# Designing a nanobody against a Pirellulales protein

The target is a carboxypeptidase regulatory-like domain-containing protein from Pirellulales: MFAYQLRSSLLLAILACCLLGCGDGRPTRVPISGKITVDGQPLKFGVIVFKPATGRASSGRLDADGRYVLSTYDRGDGAIAGDYTVTISGNEQLSETSHRWHAPKKYSDPTASGLTATVESPRDDLNFELTWDGGKPFVEKF

The starting nanobody, numbered sequentially along its chain: QVQLQESGGGLVQPGGSLRLSCAASGTDLSIYKPGWYRQAPGKERELVASIDQFGDIKYAESVEGRFTISRDNVKNTLYLQMNSLKPEDTAMYYCRDGYTGSWGQGTQVTVSS

Predicted starting complex, target first:
């Protein structure tokens, strides 16, 4: 009798704590992932950034399939709901003094990228289709 | 345009300390893991330390416990505190922005008696 009541009360207390915001003390993140292509081909190198007007940006590294998963505070936790300017830096380190751009550099410039996104609910299909507009991958030395 | 300007290098005796700074413009060092790299004469450039957007830090084994990387996001500046310096730490030290892949011009650190 008392063991059932104690266990039930403990379970209700744990559930109530979780339901009453037993999070990490940070704004709620929405899971976000997607695929990036350049002229229809997966972009396998670089970083995507979701930059809000104010507050903390979210970012993700591109994988070998051209996919990204956003992180804000913890790996893979997504982004806070809102509107974003999006930039994509599609470079690959070749040596200490060179890298290859697998996407136009304009997409890495927040004033020239032309990319935006709105985060409202979980998505695994927040994709970006980039274009060279007649250009091609190139090596930049420094 | 992205610019990374290193400073704080110099000549120091073994066991001494230096603090390197990297001031950035045209990029934001808080976005994706900036780092310090070094290149000794005749050697390949190597990672010394990096700090990612979560604050997770990676050090080269040869410097762990002696060097401390840090970042001031308000000043957009990356630091490397180098303690207990050894002759094998002699190198050109470079700041790198992991987001753009850009490099600074470097600052020379020379450790000799």
């Amino acid at each position: 009798m008392f063991a059932y009541q104690l266990r039930s009360s403990l379970l209700l207390a744990i559930l109530a704590c979780c339901l009453l915001g037993c999070g990490d003390g940070r704004p709620t993140r929405v899971p976000i992932s997607g695929k990036i292509t350049v002229d229809g081909q997966p972009l396998k190198f670089g970083v995507i950034v979701f930059k809000p007007a104010t507050g903390r940006a979210s970012s993700g590294r591109l994988d070998a399939d051209g996919r990204y998963v956003l992180s804000t505070y913890d790996r893979g936790d997504g982004a806070i709901a809102g509107d974003y300017t999006v930039t994509i830096s599609g470079n690959e380190q070749l040596s200490e003094t060179s890298h290859r751009w697998h996407a136009p550099k304009k997409y890495s410039d927040p004033t020239a990228s032309g990319l935006t996104a709105t985060v409202e609910s979980p998505r695994d299909d927040l994709n970006f289709e980039l274009t060279w507009d007649g250009g091609k991958p190139f090596v930049e030395k420094f | 345009q992205v610019q990374l300007q290193e400073s704080g290098g110099g000549l120091v005796q073994p066991g001494g300390s230096l603090r390197l700074s990297c001031a950035a413009s045209g990029t934001d060092l808080s976005i994706y893991k900036p780092g310090w790299y070094r290149q000794a004469p005749g050697k390949e450039r190597e990672l010394v330390a990096s700090i990612d957007q979560f604050g997770d830090i990676k050090y080269a084994e040869s410097v762990e416990g002696r060097f401390t990387i840090s970042r001031d996001n308000v000043k957009n500046t990356l630091y490397l505190q180098m303690n207990s310096l050894k002759p094998e730490d002699t190198a050109m030290y470079y700041c790198r922005d992991g987001y753009t892949g850009s490099w600074g011009q470097g600052t020379q650190v020379t450790v000799s008696s």

Every structure and every effect on binding described here is a computational prediction, not a measurement.

## Around CDR2

Binder Phe54 rests against target Ser71, Tyr73, Asp74 and Arg75, while binder Gly101 grazes target Asn91, His99 and Phe142. Do F54S and G101R together damage predicted binding?

They do, severely, and the starting design remains the baseline, the best so far. The variant cannot be placed reliably on the target. Serine gives up a broad aromatic surface and arginine adds bulk and charge, so either could be responsible.

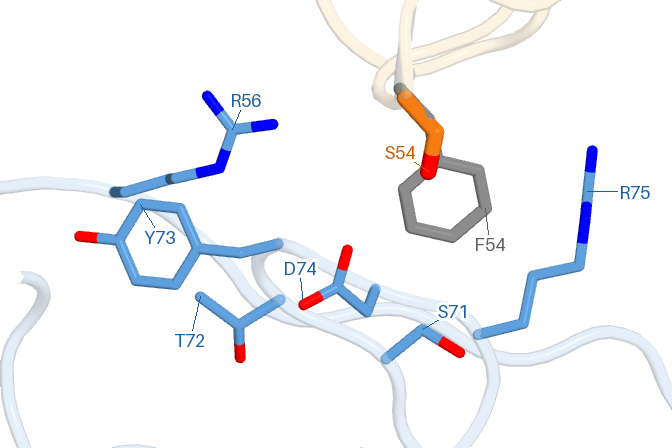
F54S overlaid on the earlier pose near target Ser71, Tyr73, Asp74 and Arg75, with the old side chain gray, the new one orange and target residues blue. Throughout, dashed lines are the polar contacts of just the one model drawn; the text follows the consensus of the predictions, so the two can differ.

Binder Gln53 hydrogen-bonds to target Ser59 and, through its backbone, to target Arg56. Does Q53I compromise predicted binding?

Yes, and the baseline stays. No dependable pose emerges. Isoleucine branches close to the backbone and may be the wrong shape to make up for the lost polar side chain.

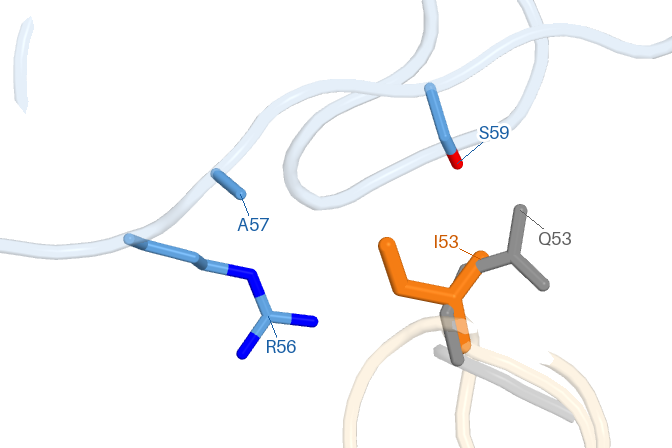
Q53I overlaid on the earlier pose near target Arg56, Ala57 and Ser59.

Binder Tyr32 leans on target Val47 and hydrogen-bonds to target Arg61, and binder Asp56 forms a salt bridge with target Arg75. Do Y32F and D56E make a better or a worse binder?

A worse one, by prediction, with an uncertain pose, so neither is kept. Both look conservative, but removing a hydroxyl or lengthening an acid could each upset a precisely placed polar contact.

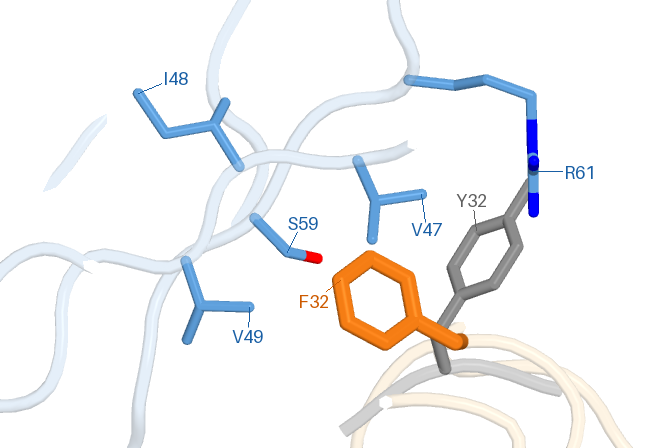
Y32F near target Val47, Val49 and Arg61.

Binder Gln53 still has its hydrogen bonds to target Arg56 and Ser59. Does Q53F reduce the modelled hold on the target?

No, the predicted hold becomes firmer, and this variant becomes the baseline. Phe53 keeps the backbone bond and lies against target Arg56, Ser71 and Thr72. Since isoleucine did not help, the gain probably comes from the ring's flat shape and reach rather than hydrophobicity alone.

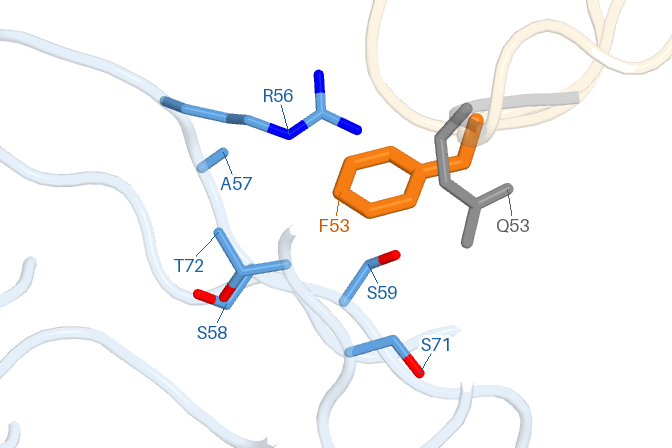
Q53F among target Arg56, Ser59, Ser71 and Thr72.

Next door, binder Phe54 covers the target's Ser71, Tyr73, Asp74 and Arg75. Does F54K damage predicted binding?

It does, and the mutation is dropped. Lys54 finds no lasting partner, and the nanobody shifts: Phe53 stops resting on target Arg56 and Ser71, while framework residues gain contacts with target Glu96 and Phe142. The ring at 54 probably anchors CDR2, and a positive charge may be unwelcome beside target Arg75.

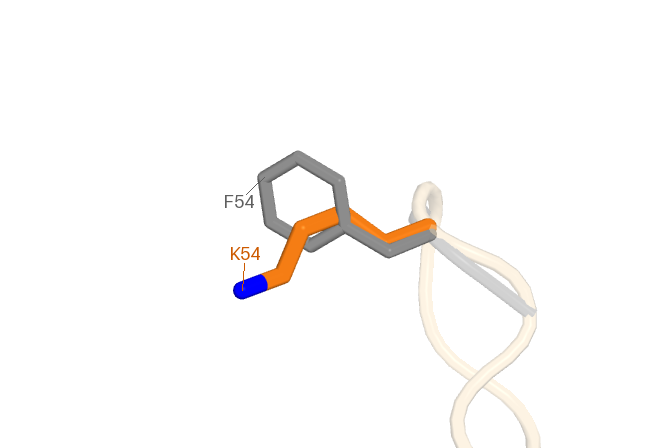
F54K with the old binder overlaid on the new pose, where no target residue is near enough to draw.

## CDR3 and the target's strands

Binder Tyr99 lies over target Val47, Val49 and Ser89, hydrogen-bonds to Thr87, and makes backbone bonds to Ser89 and Asn91. Binder Gly101 only brushes target His99 and Phe142. Do Y99F and G101N compromise predicted binding?

They strengthen it, and both join the baseline. Phe99 keeps the packing and backbone bonds, now rests against target Thr87 without the hydrogen bond, and reaches Ser108. Asn101 hydrogen-bonds to target His99 and lies against it and Phe142. A nonpolar ring plausibly suits the valines while the amide fills a gap, but this step cannot divide the credit.

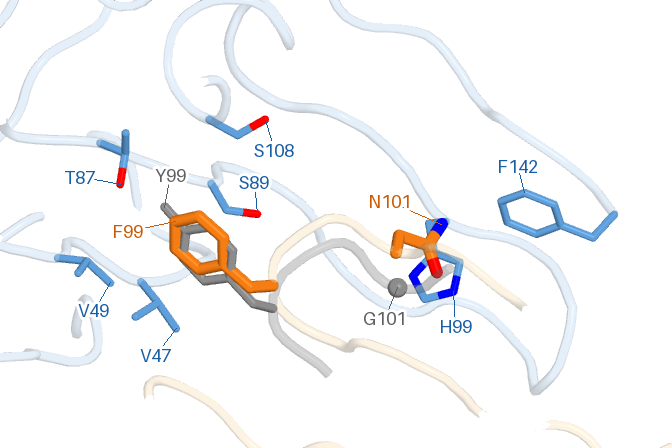
Y99F and G101N near target Val47, Val49, Thr87, His99 and Phe142.

Binder Arg96 now hydrogen-bonds to target His99, and binder Phe99 spans target Val47, Val49, Thr87, Ser89 and Ser108. Is the binder better or worse with R96D and F99I?

It is predicted to be worse, and the baseline stands. Asp96 has no persistent contact, Ile99 only skims target Ser89 and Ser108, and the pose moves, breaking a salt bridge between binder Asp28 and target Lys51. Isoleucine may be too small to replace the ring, though the charge reversal could also matter.

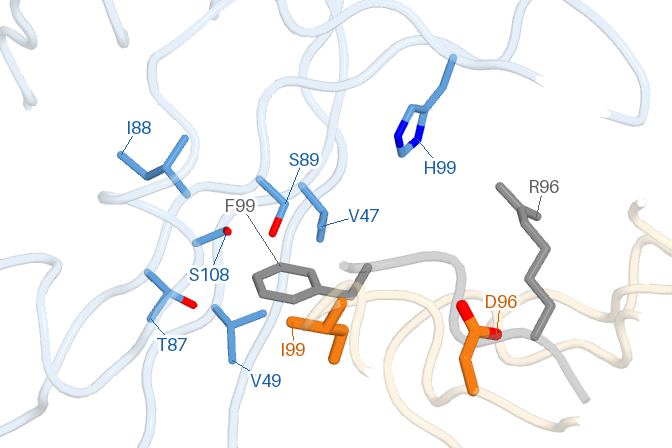
R96D and F99I near target Val47, Val49, Ser89, His99 and Ser108.

Binder Gly98 makes a backbone hydrogen bond to target Asn91, and binder Phe54 sits against target Ser71, Tyr73, Asp74 and Arg75. Do F54Y and G98I loosen the modelled hold?

Yes, the predicted hold is greatly reduced, and both are discarded. With no trustworthy pose, the cause is open. The added hydroxyl may not fit at 54, or a branched residue at 98 may strain CDR3.

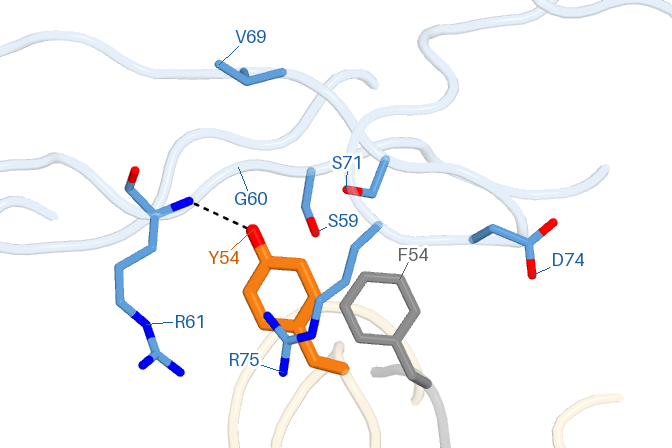
F54Y near target Ser59, Arg61, Ser71 and Arg75.

Binder Pro34, in CDR1, has no regular contact with the target, while binder Gly98 retains its backbone bond to target Asn91. Do P34V and G98F damage predicted binding?

They don't; it improves, and both are carried forward. Val34 also makes no regular contact, and Phe98 keeps the same bond. Elsewhere, binder Ile31 meets target Ala57, binder Tyr32 moves from target Val47 to Val49, and binder Lys33 is no longer near the like-charged target Arg61. The mutated residues' own contacts don't explain the gain, which may reflect reshaped loops.

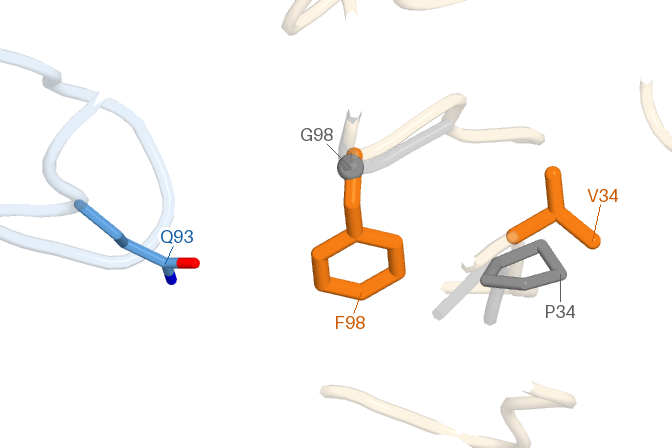
P34V and G98F, shown with target Gln93.

## Around CDR1

Binder Asp28 forms a salt bridge with target Lys51, and over in CDR2, Phe54 touches target Ser71 and Arg75. Do D28M and F54K compromise predicted binding?

Yes, badly, and the baseline is unchanged. The variant has no convincing placement. F54K was already unfavorable alone, and removing the salt bridge may add to the cost.

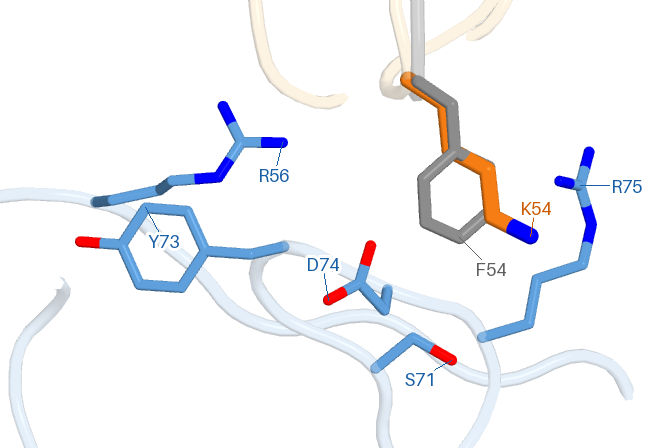
F54K overlaid on the earlier pose near target Ser71, Tyr73, Asp74 and Arg75.

Binder Asp28 still pairs with target Lys51, and binder Ile31 rests on target Ala57. Do D28T and I31D give a better or a worse binder?

A better one, as computed, and it becomes the baseline. Thr28 has no lasting contact, but Asp31 takes over the salt bridge while still touching Ala57. Binder Tyr32 gains a hydrogen bond to target Lys51, and Phe53 regains its backbone bond to target Arg56. The acid has effectively moved along the loop, probably to a spot that serves Lys51 better.

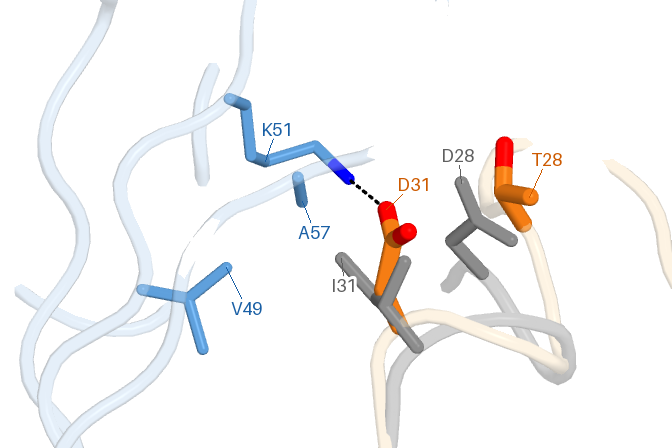
D28T and I31D near target Val49, Lys51 and Ala57.

## Across the binding loops

Binder Thr100 lightly touches target Trp101 and Ser108, and binder Asn101 sits against target His99 and hydrogen-bonds to it. Do T100F and N101H weaken the modelled hold?

Yes, the predicted hold is reduced, so neither stays. Phe100 reaches target Pro110, while His101 bonds to target Asn91 and His99 and touches Trp101. However, binder Tyr32 loses its bond to target Lys51, and Phe53 leaves target Ser58 and Ser59. The bulkier CDR3 may gain its contacts at the other loops' expense.

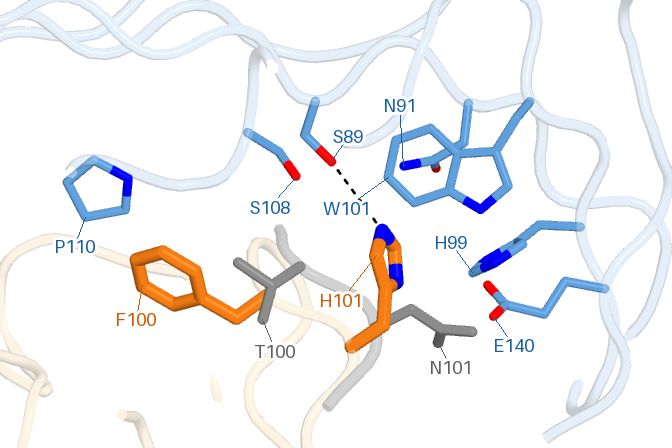
T100F and N101H near target Asn91, His99, Trp101 and Pro110.

Binder Phe53 nestles among target Arg56 through Ser59, Ser71 and Thr72, and binder Asn101 holds target His99. Do F53Y and N101G damage predicted binding?

They do, heavily, and both are set aside. Tyr53 has only a hydrogen bond to the backbone of target Ala57, Gly101 just grazes target His99 and Phe142, and binder Tyr32 lets go of target Lys51. The hydroxyl may keep the ring from seating, but losing the asparagine could contribute too.

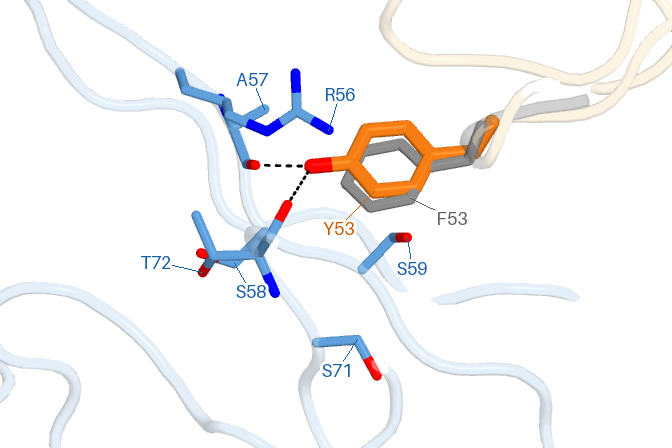
F53Y near target Arg56, Ala57, Ser58, Ser59, Ser71 and Thr72.

Binder Phe54 lies against target Ser71 and Arg75, and binder Asp56 forms a salt bridge with the same arginine. Do F54R and D56A compromise predicted binding?

Yes, sharply, and the baseline holds. No reliable pose is found. Together the mutations remove Arg75's ring and acid partners and put a like charge beside it, which probably repels.

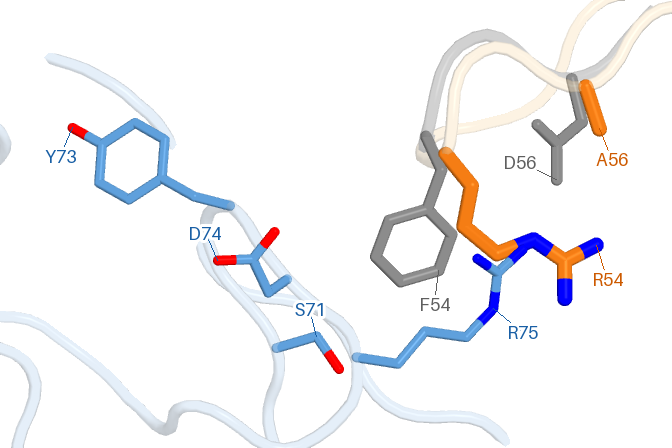
F54R and D56A overlaid on the earlier pose near target Ser71, Asp74 and Arg75.

Binder Asp31 pairs with target Lys51 and touches Ala57, while binder Phe99 covers target Val47, Val49, Thr87 through Ser89, and Ser108. Do D31V and F99Y make the binder better or worse?

Much worse, by prediction, and neither is adopted. Tyr99 keeps most of the packing and adds hydrogen bonds to target Thr87, Ile88 and Asn91. Val31, though, only brushes target Val49 and Ala57, and binder Tyr32 and Phe98 lose their bonds to target Lys51 and Asn91. Leaving Lys51 without its partners is a plausible cause, although this step does not isolate it.

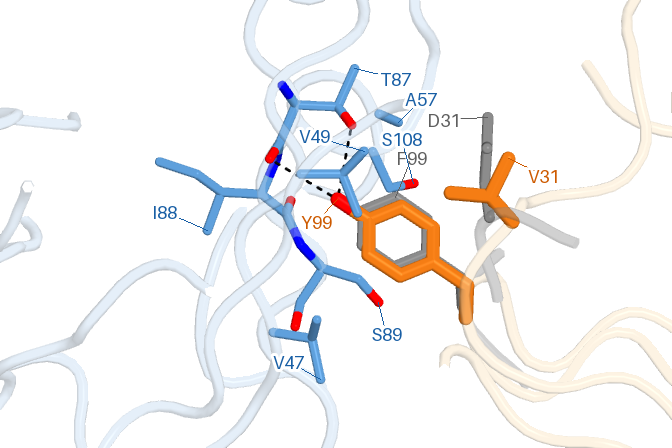
D31V and F99Y near target Val47, Val49, Ala57, Thr87 and Ser89.

## The whole interface

The best design carries D28T, I31D, P34V, Q53F, G98F, Y99F and G101N. It is predicted to bind far better than the start, and its interface is modelled with confidence.

Its sequence: QVQLQESGGGLVQPGGSLRLSCAASGTTLSDYKVGWYRQAPGKERELVASIDFFGDIKYAESVEGRFTISRDNVKNTLYLQMNSLKPEDTAMYYCRDFFTNSWGQGTQVTVSS

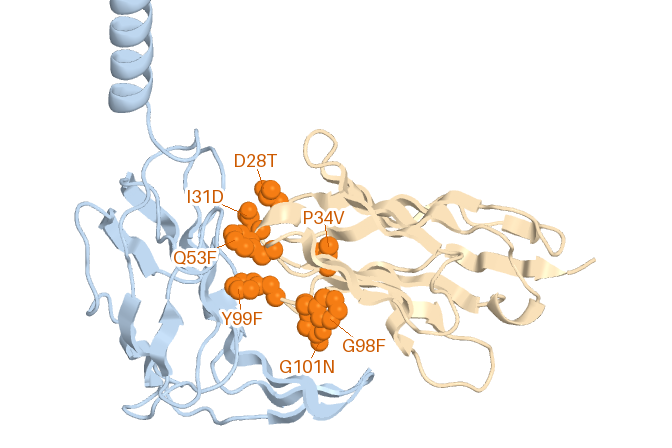
The final complex, with the target pale blue, the binder pale orange and side chains that differ from the start as orange spheres.

What does this target want from a binder? The predictions favor phenylalanine at binder positions 53, 54 and 99: the first among target Arg56 through Ser59, Ser71 and Thr72, the second against Ser71 and Arg75, and the third over the strands bearing Val47, Val49 and Ser89. Single mutations support the first two, while the evidence at 99 comes from pairs.

Around these rings, they favor partners for the target's positive charges: binder Asp31 and Tyr32 for Lys51, and binder Asp56 for Arg75. In CDR3, the favored design has Asn101 bonded to target His99, Arg96 bonded to target Gln93, and backbone bonds to target Ser89 and Asn91. Binder Val34 and Phe98 help as a pair, probably indirectly.

The predictions argue against isoleucine at 53 and a positive charge at 54. Less conclusively, because the mutations came in pairs, they disfavor tyrosine in place of these three phenylalanines, stripping the acids from Lys51 or Arg75, and extra bulk at binder positions 100 and 101. New contacts in one loop appear to be a poor trade when they cost established ones in another.